The target was a TetR family transcriptional regulator.

Target sequence: MPDVKHFDPSAVIGAVTQLLWQRGWADTGIADIVDTTGISRSSLYATFGSKQDLCLAALHRYLAEHAAPAFAALENGGRGLPTIAEFFGGLITARCTGPRARWGCLATNLQTNGTPRDEAFRDVLTEHHRRVRDALRTALGSANGLGQLRPDLDLDTAAEHLVLVAQGVNLRSRAGADASTLRSAVAAALNALRRPGDTTDTWPR

Starting nanobody, numbered sequentially along the chain: QLQLVESGGGLVQAGGSMRLSCAASRNFGYKEMGWHRQAPGKQRELVAKIRFRITDYADSVKGRFTISRDNTKNTVYLQMNSLKVEDTAVYYCAAYIEAFNSQYWGQGTQVTVSS

Backbone model:
């Protein structure tokens, strides 16, 4: 059909983002992209060059739309542990409710479900993880400045620990863990950082 | 870290042709790559951009300039034909990384068009 060549590349990237996020790399073939978009294999290749380039663009779209705003909220929130709790609450809500429930995180999924052997994927995922850690580190710095944290806490190590907790939420939600279980686990992790006697709310809502 | 290195600039007569090259460190097919230019005292302006196999050009260069990419060499080219004195500028290779909302620039290469 010749008129399928008149399509919006940005809309195709969006559709592939949803497909790849839901099914993972191994279960998203070019035929699945054709079926989902209605765009011929030859038109997809003529525009995007390869499945890998299209999927890299999908990963970039995902990170820009879903990760970057969360990192900005962590960095700009200014309330320390409550800001971190809101980050995890939003994460759990996104992973456990709505039309994308149980989809997990596209970035985490690509690392665990047959990531392409492309240095570009590795570079993007490495930088993404650095940005997650840095955003959490910033929020922990705010918590420390507000007197919310245990004395002598190594903030870099605490940030790395919270990255691991976030990845656990991503993995466990995709595997079917319920929101209340994940909220309790996060609350326990945040409470372990809290200064004895501090009453700051650490429940991820 | 993405690194961009331009080459191919220099002096050319009006009406002449020149090709600029930009070597990227790797894997730029999904990345938006482009050429910008800055004449003395002027703001930097977009000249041409490419993403995947899709190209776009500033009105002032349409029909005269062609952007292309060789993914096997990680290189982006700007073929400039029918050059005019007003094309005189420093030409910068650029890359935009959507995930991080980040623009990366090369060092620039001077193009001087003499009458």
């Amino acid at each position: 059909m010749p008129d399928v060549k008149h399509f919006d590349p940005s809309a195709v990237i969006g559709a592939v983002t949803q497909l790849l996020w839901q099914r993972g790399w191994a279960d998203t073939g070019i035929a699945d992209i054709v079926d989902t978009t209605g765009i011929s294999r030859s038109s997809l290749y003529a525009t995007f060059g390869s499945k890998q380039d299209l999927c890299l663009a999908a990963l970039h779209r995902y990170l820009a739309e879903h990760a970057a705003p969360a990192f900005a909220a962590l960095e700009n929130g200014g309330r320390g542990l409550p800001t971190i709790a809101e980050f995890f609450g939003g994460l759990i809500t996104a992973r456990c409710t709505g039309p994308r429930a149980r989809w997990g995180c596209l970035a985490t999924n690509l690392q665990t479900n047959g990531t392409p052997r492309d240095e570009a994927f590795r570079d993007v995922l490495t930088e993404h993880h650095r940005r997650v850690r840095d955003a959490l580190r910033t929020a922990l710095g705010s918590a420390n400045g507000l007197g919310q944290l245990r004395p002598d806490l190594d903030l870099d190590t605490a940030a790395e620990h919270l990255v691991l907790v976030a990845q656990g939420v991503n993995l466990r939600s995709r595997a079917g863990a319920d929101a209340s279980t994940l909220r309790s686990a996060v609350a326990a992790a945040l409470n372990a950082l809290r200064r004895p006697g501090d009453t700051t709310d650490t429940w991820p809502r | 870290q993405l690194q961009l290195v331009e080459s191919g600039g220099g002096l050319v007569q009006a009406g002449g042709s020149m090709r600029l090259s930009c070597a990227a460190s790797r894997n730029f097919g999904y990345k938006e790559m482009g050429w910008h230019r800055q004449a003395p005292g002027k703001q930097r302006e977009l000249v041409a951009k490419i993403r995947f196999r899709i190209t776009d050009y500033a009105d002032s260069v349409k029909g005269r300039f062609t952007i292309s990419r060789d993914n096997t060499k990680n290189t982006v080219y700007l073929q400039m034909n029918s050059l005019k004195v007003e094309d005189t500028a420093v030409y910068y290779c650029a890359a935009y990384i959507e995930a991080f909302n980040s623009q990366y620039w090369g060092q620039g290469t001077q193009v001087t068009v003499s009458s």

Every structure and binding outcome described here came from computation rather than experiment.

Within the starting binder, G29A/Y30F left the predicted affinity about the same. In CDR1, Y30 had rested against target D53, L56, H60 and A120, whereas F30 found no lasting partner. Binder A29 settled on target L56, and binder F28 engaged target H60, D123 and V124, but binder R26 lost its salt bridge to target E119. Gains and losses may have cancelled, and the starting design remained the current lead.

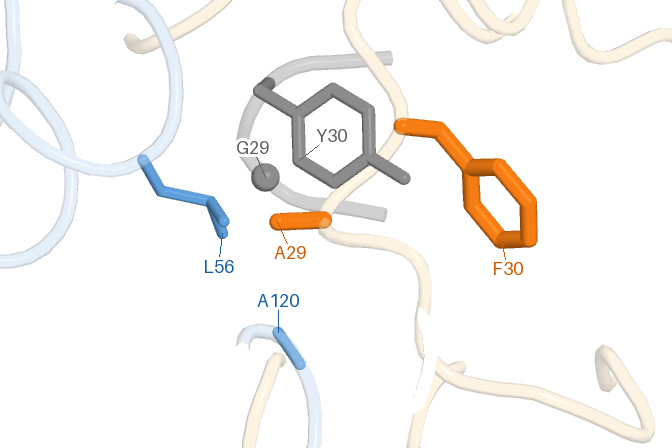
G29A/Y30F near target L56 and A120, with the old binder laid onto the new pose, old side chains gray, new ones orange and target residues blue. Throughout, dashed lines are the polar contacts of just the one model drawn; a bond that most other predictions lack is treated as absent in the text.

Our model estimated that Y30K boosted binding. The lysine traded tyrosine's broad packing for a salt bridge with target D53. Binder F28 again gained a backbone hydrogen bond to target H60 and packing against D123 and V124. Since those gains had also appeared in the previous mutant, the new charge pair was the likelier source of improvement. This mutant became the current lead.

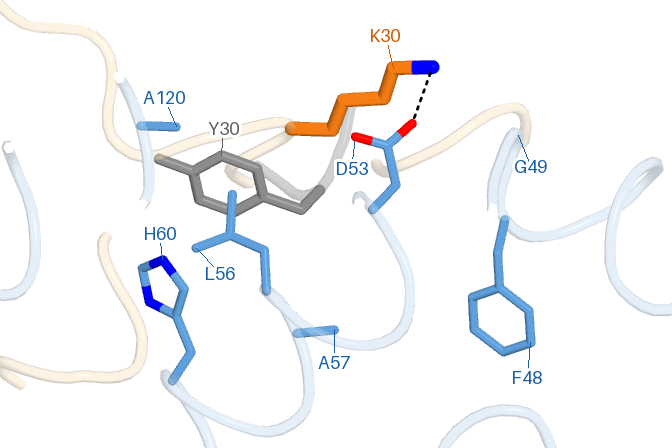
Y30K beside target D53, L56 and H60.

The computed interface of F52V/S102Y was far worse than that of the current lead, and the mutant could not be placed reliably. In CDR2, F52 had covered a hydrophobic patch of target I13, F48 and A57, while S102 in CDR3 had only grazed target R131. Either the lost ring or the added one could have been responsible.

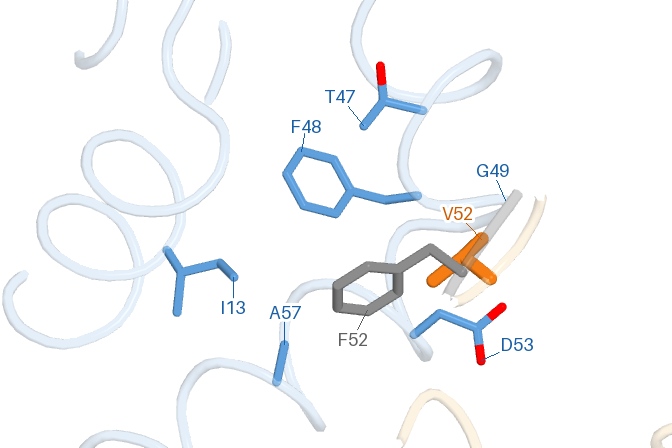
F52V overlaid on the earlier pose, near target I13, F48 and A57.

As a variant of the current lead, R53G was predicted to be a weaker binder. In CDR2, R53 had lain against target A46 and G49 and formed a backbone-to-backbone hydrogen bond with T47. Glycine kept none of this, suggesting that the side chain helped hold the backbone in place.

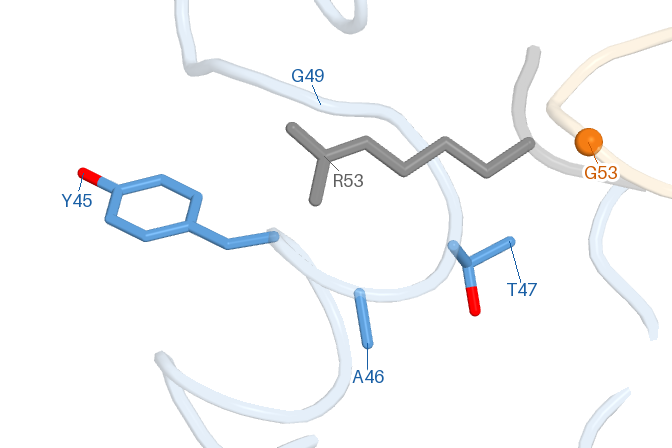
R53G beside target A46, T47 and G49.

The modelled effect of E98A on binding was strongly negative. In CDR3, E98 had leaned on target H60 and formed a salt bridge with R61. Alanine has neither the reach nor the charge for that role, which may explain why no dependable binding arrangement emerged.

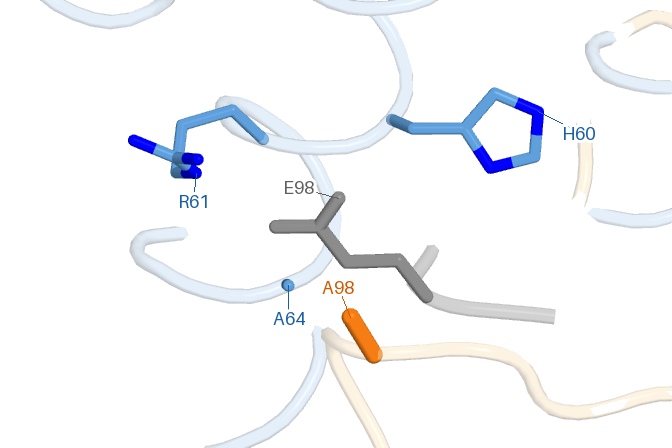
E98A overlaid on the earlier pose, near target H60 and R61.

The R53L mutation sharply decreased the binder's predicted affinity and left its placement uncertain. Bulk alone apparently could not replace arginine against target A46, T47 and G49. A branched, nonpolar side chain may suit this helix end less well than a long, flexible one with a polar tip.

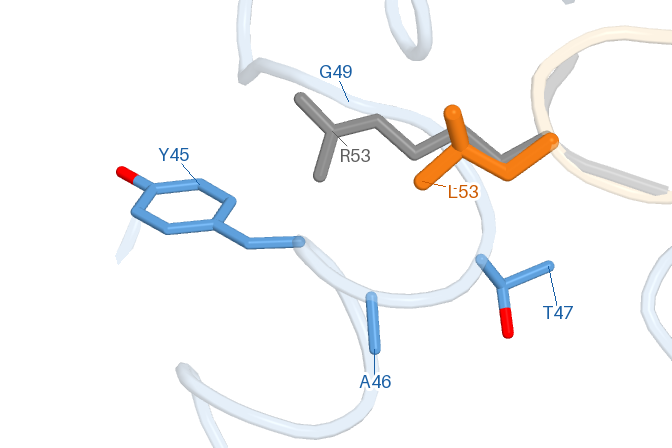
R53L overlaid on the earlier pose, near target A46, T47 and G49.

Our model estimated that R53P greatly diminished binding, and it found no convincing complex. Proline lacks an amide hydrogen and restricts the backbone, so it may have disrupted the pairing with target T47 as well as removing arginine's packing.

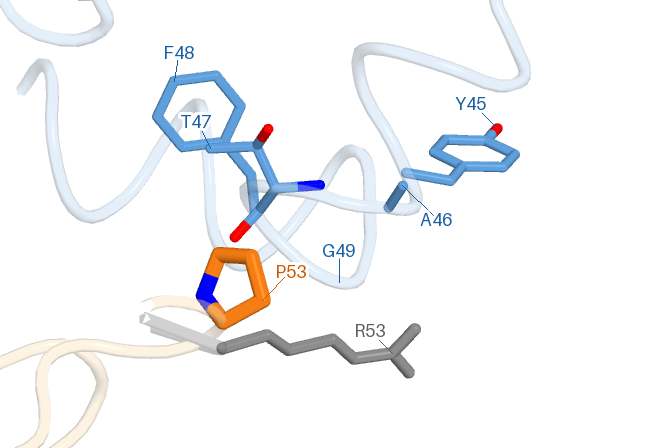
R53P overlaid on the earlier pose, near target Y45, T47 and G49.

For F52M, the predicted interface was much poorer than the current lead's, with no well-defined binding position. Methionine is hydrophobic but flexible, and probably could not reproduce the broad, flat face that phenylalanine had presented to target I13, F48 and A57.

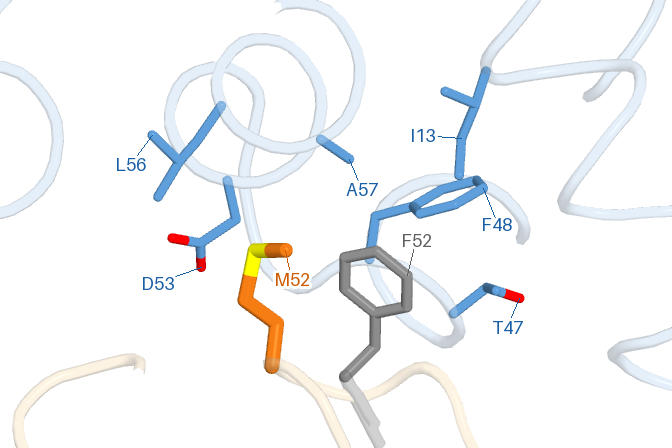
F52M beside target I13, F48 and A57.

The I97F mutant was modelled as a far weaker binder than the current lead. In CDR3, I97 had only brushed target H60, and the new ring packed against it. Binder E98 and F100 also gained some packing, but binder K30 lost its salt bridge to target D53, and F100 left target R131. The added bulk seemingly shifted the interface at the expense of more useful contacts.

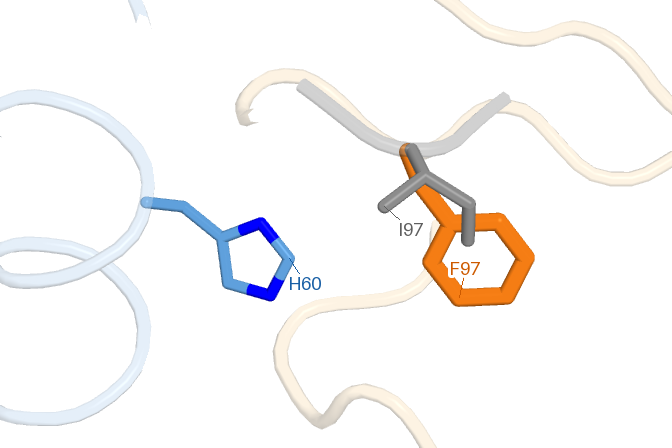
I97F beside target H60.

The predicted effect of F28Y on binding was positive. Tyrosine preserved the backbone hydrogen bond to target H60 and the packing against D123, V124 and E127. Meanwhile, the backbone of binder N27 gained a hydrogen bond to target D123, and binder F100 reached target V124. The hydroxyl had no identified bonding partner, so the benefit may have come from a subtle reseating of the loops. This mutant, carrying F28Y/Y30K, became the current lead.

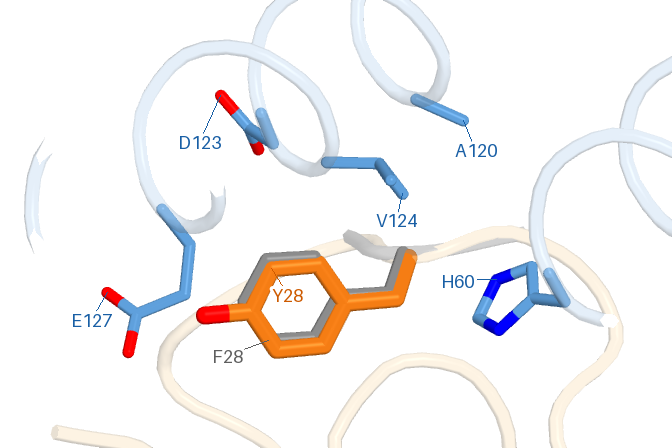
F28Y beside target H60, D123, V124 and E127.

Within this binder, K30H made little difference to the expected affinity. Histidine gave up the salt bridge to target D53, but lay against A57 and H60 and made a backbone hydrogen bond to H60. The two sets of contacts appeared comparably useful, and the current lead kept its lysine.

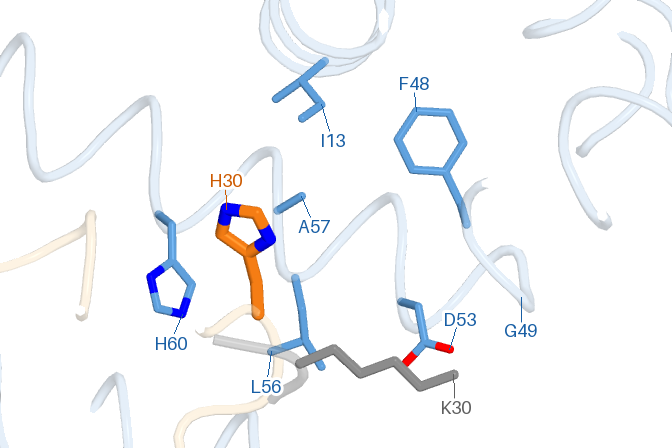
K30H beside target D53, A57 and H60.

Our model estimated that E98M diminished binding. Methionine lay along target H60 and R61 but could not form the salt bridge. Binder R51 no longer sat near the like charge of target R61, yet any relief was insufficient. Together with the larger loss for alanine, this suggested that both length and negative charge mattered at position 98.

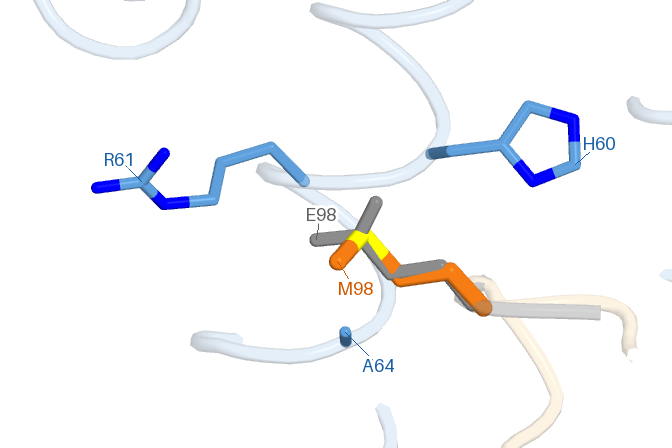
E98M beside target H60, R61 and A64.

With F52L, the computed interface fell far below that of the current lead, and no reliable complex emerged. Like methionine, leucine offered target I13, F48 and A57 a hydrophobic side chain without a ring, strengthening the inference that this patch preferred an aromatic shape.

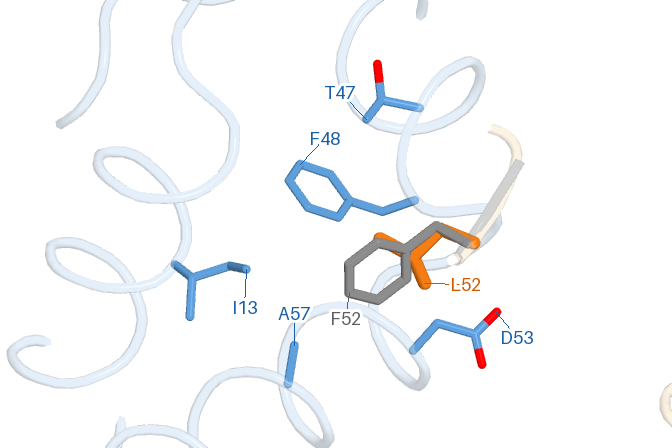
F52L overlaid on the earlier pose, near target I13, F48 and A57.

As a variant of the current lead, Y28L was predicted to bind much more weakly, and its position on the target was unresolved. The shorter, branched leucine probably could not span target D123, V124 and E127 as either aromatic residue had.

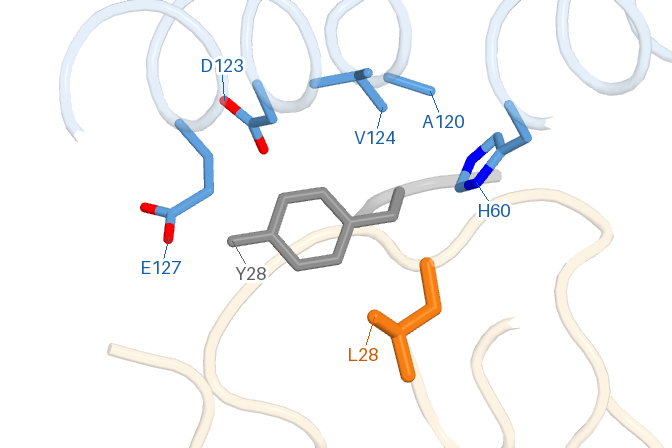
Y28L overlaid on the earlier pose, near target D123, V124 and E127.

The modelled effect of K31V/N101K on binding was strongly positive. Neither original residue had made lasting contact with the target. In CDR3, K101 now lay against target A64 and A68 and hydrogen-bonded to the A64 backbone, while V31 in CDR1 only skimmed target H60. Lysine's long hydrocarbon stem and terminal amine suit such a combination of small nonpolar residues and backbone oxygen, although the pair's contributions could not be separated. Both mutations were carried into the current lead.

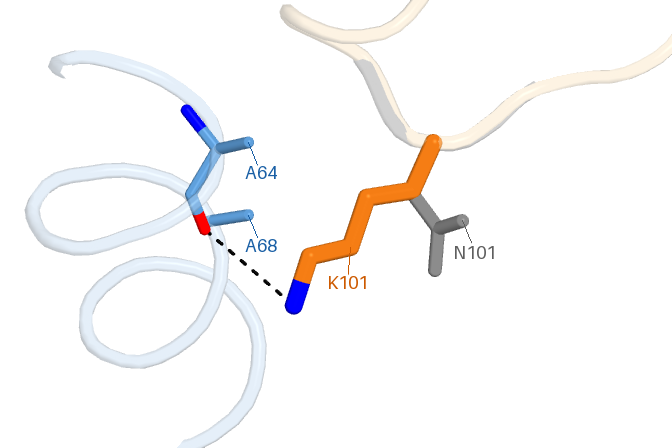
N101K beside target A64 and A68.

The K30F/K101N mutations greatly decreased the predicted affinity. Binder F30 rested on target L56 instead of pairing with D53, and the restored N101 lost hold of target A64 and A68. Binder N27 also left target E119, and binder R53 lost a hydrogen bond to the target Y45 backbone. With both positions changed, neither could take the blame alone.

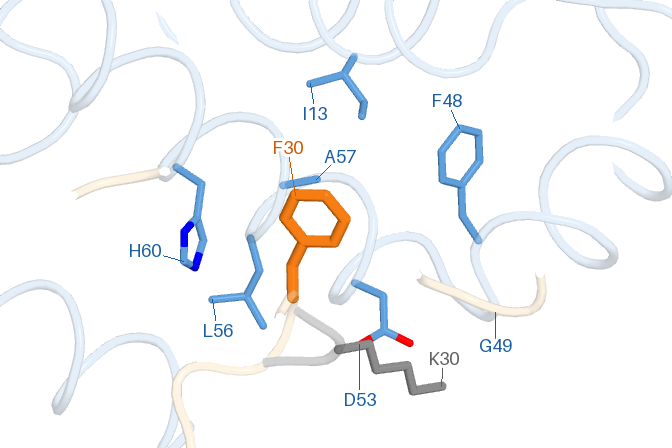
K30F beside target D53, L56 and H60.

Our model estimated that Y28N severely diminished binding. Asparagine only grazed target L56, H60, A120 and D123, without tyrosine's packing or backbone hydrogen bond. Binder N27 and R53 also slipped off target E119 and G49, respectively. Polarity alone seemed no substitute for the ring, just as leucine's hydrophobicity had not been.

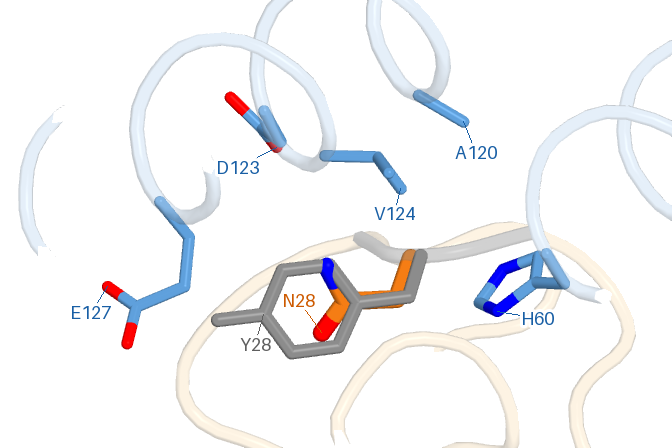
Y28N beside target H60, A120 and D123.

The predicted interface of G29A was far worse than that of the current lead. Glycine had lightly touched target L56 and A120, whereas alanine made no consistent contact. Binder K30 gained a salt bridge to target D118 but stopped packing against D53, and binder V31 met target L56. Hydrogen bonds from binder Y28 to target H60 and from binder R53 to target Y45 disappeared. The added methyl group may have reshaped CDR1, with a cost that depended on context, since it had been tolerated alongside Y30F in the starting design.

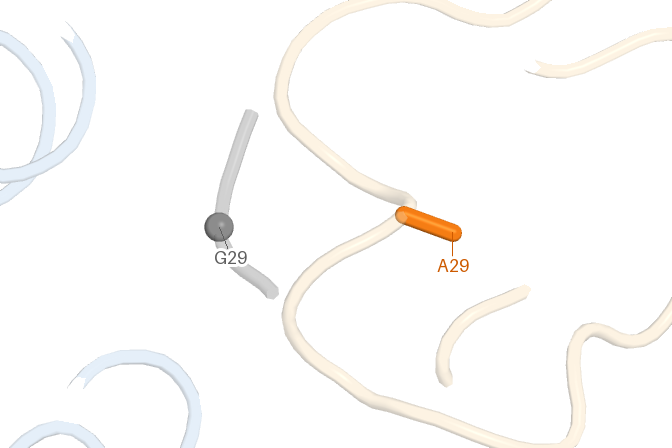
G29A, with the old binder laid onto the new pose.

The best design overall carried F28Y/Y30K/K31V/N101K and was predicted to bind far better than the starting nanobody, with a confidently modelled interface.

Final sequence: QLQLVESGGGLVQAGGSMRLSCAASRNYGKVEMGWHRQAPGKQRELVAKIRFRITDYADSVKGRFTISRDNTKNTVYLQMNSLKVEDTAVYYCAAYIEAFKSQYWGQGTQVTVSS

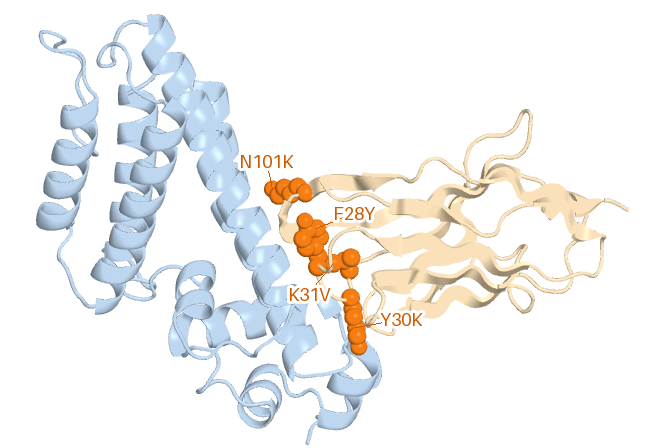
The final complex, with the target pale blue, the binder pale orange and the side chains that differ from the start as orange spheres.

Against this target, the predictions favored two aromatic anchors on the binder: tyrosine at 28 across target D123, V124 and E127, and phenylalanine at 52 on target I13, F48 and A57. They also favored arginine at 53 beside the target backbone at Y45 and T47, glutamate at 98 opposite target R61, and lysine at 30 opposite target D53, although histidine at 30 did about as well through other contacts. Valine at 31 and lysine at 101 were favored together, with the lysine extending the interface to target A64 and A68. Binder A99 and F100 supplied further packing but were never varied.

The predictions argued against replacing either anchor with a nonaromatic side chain, putting glycine, leucine or proline at 53, or neutralizing 98. They also disfavored enlarging G29 or I97 in the improved binders, where light contact with the target did not mean there was room to grow.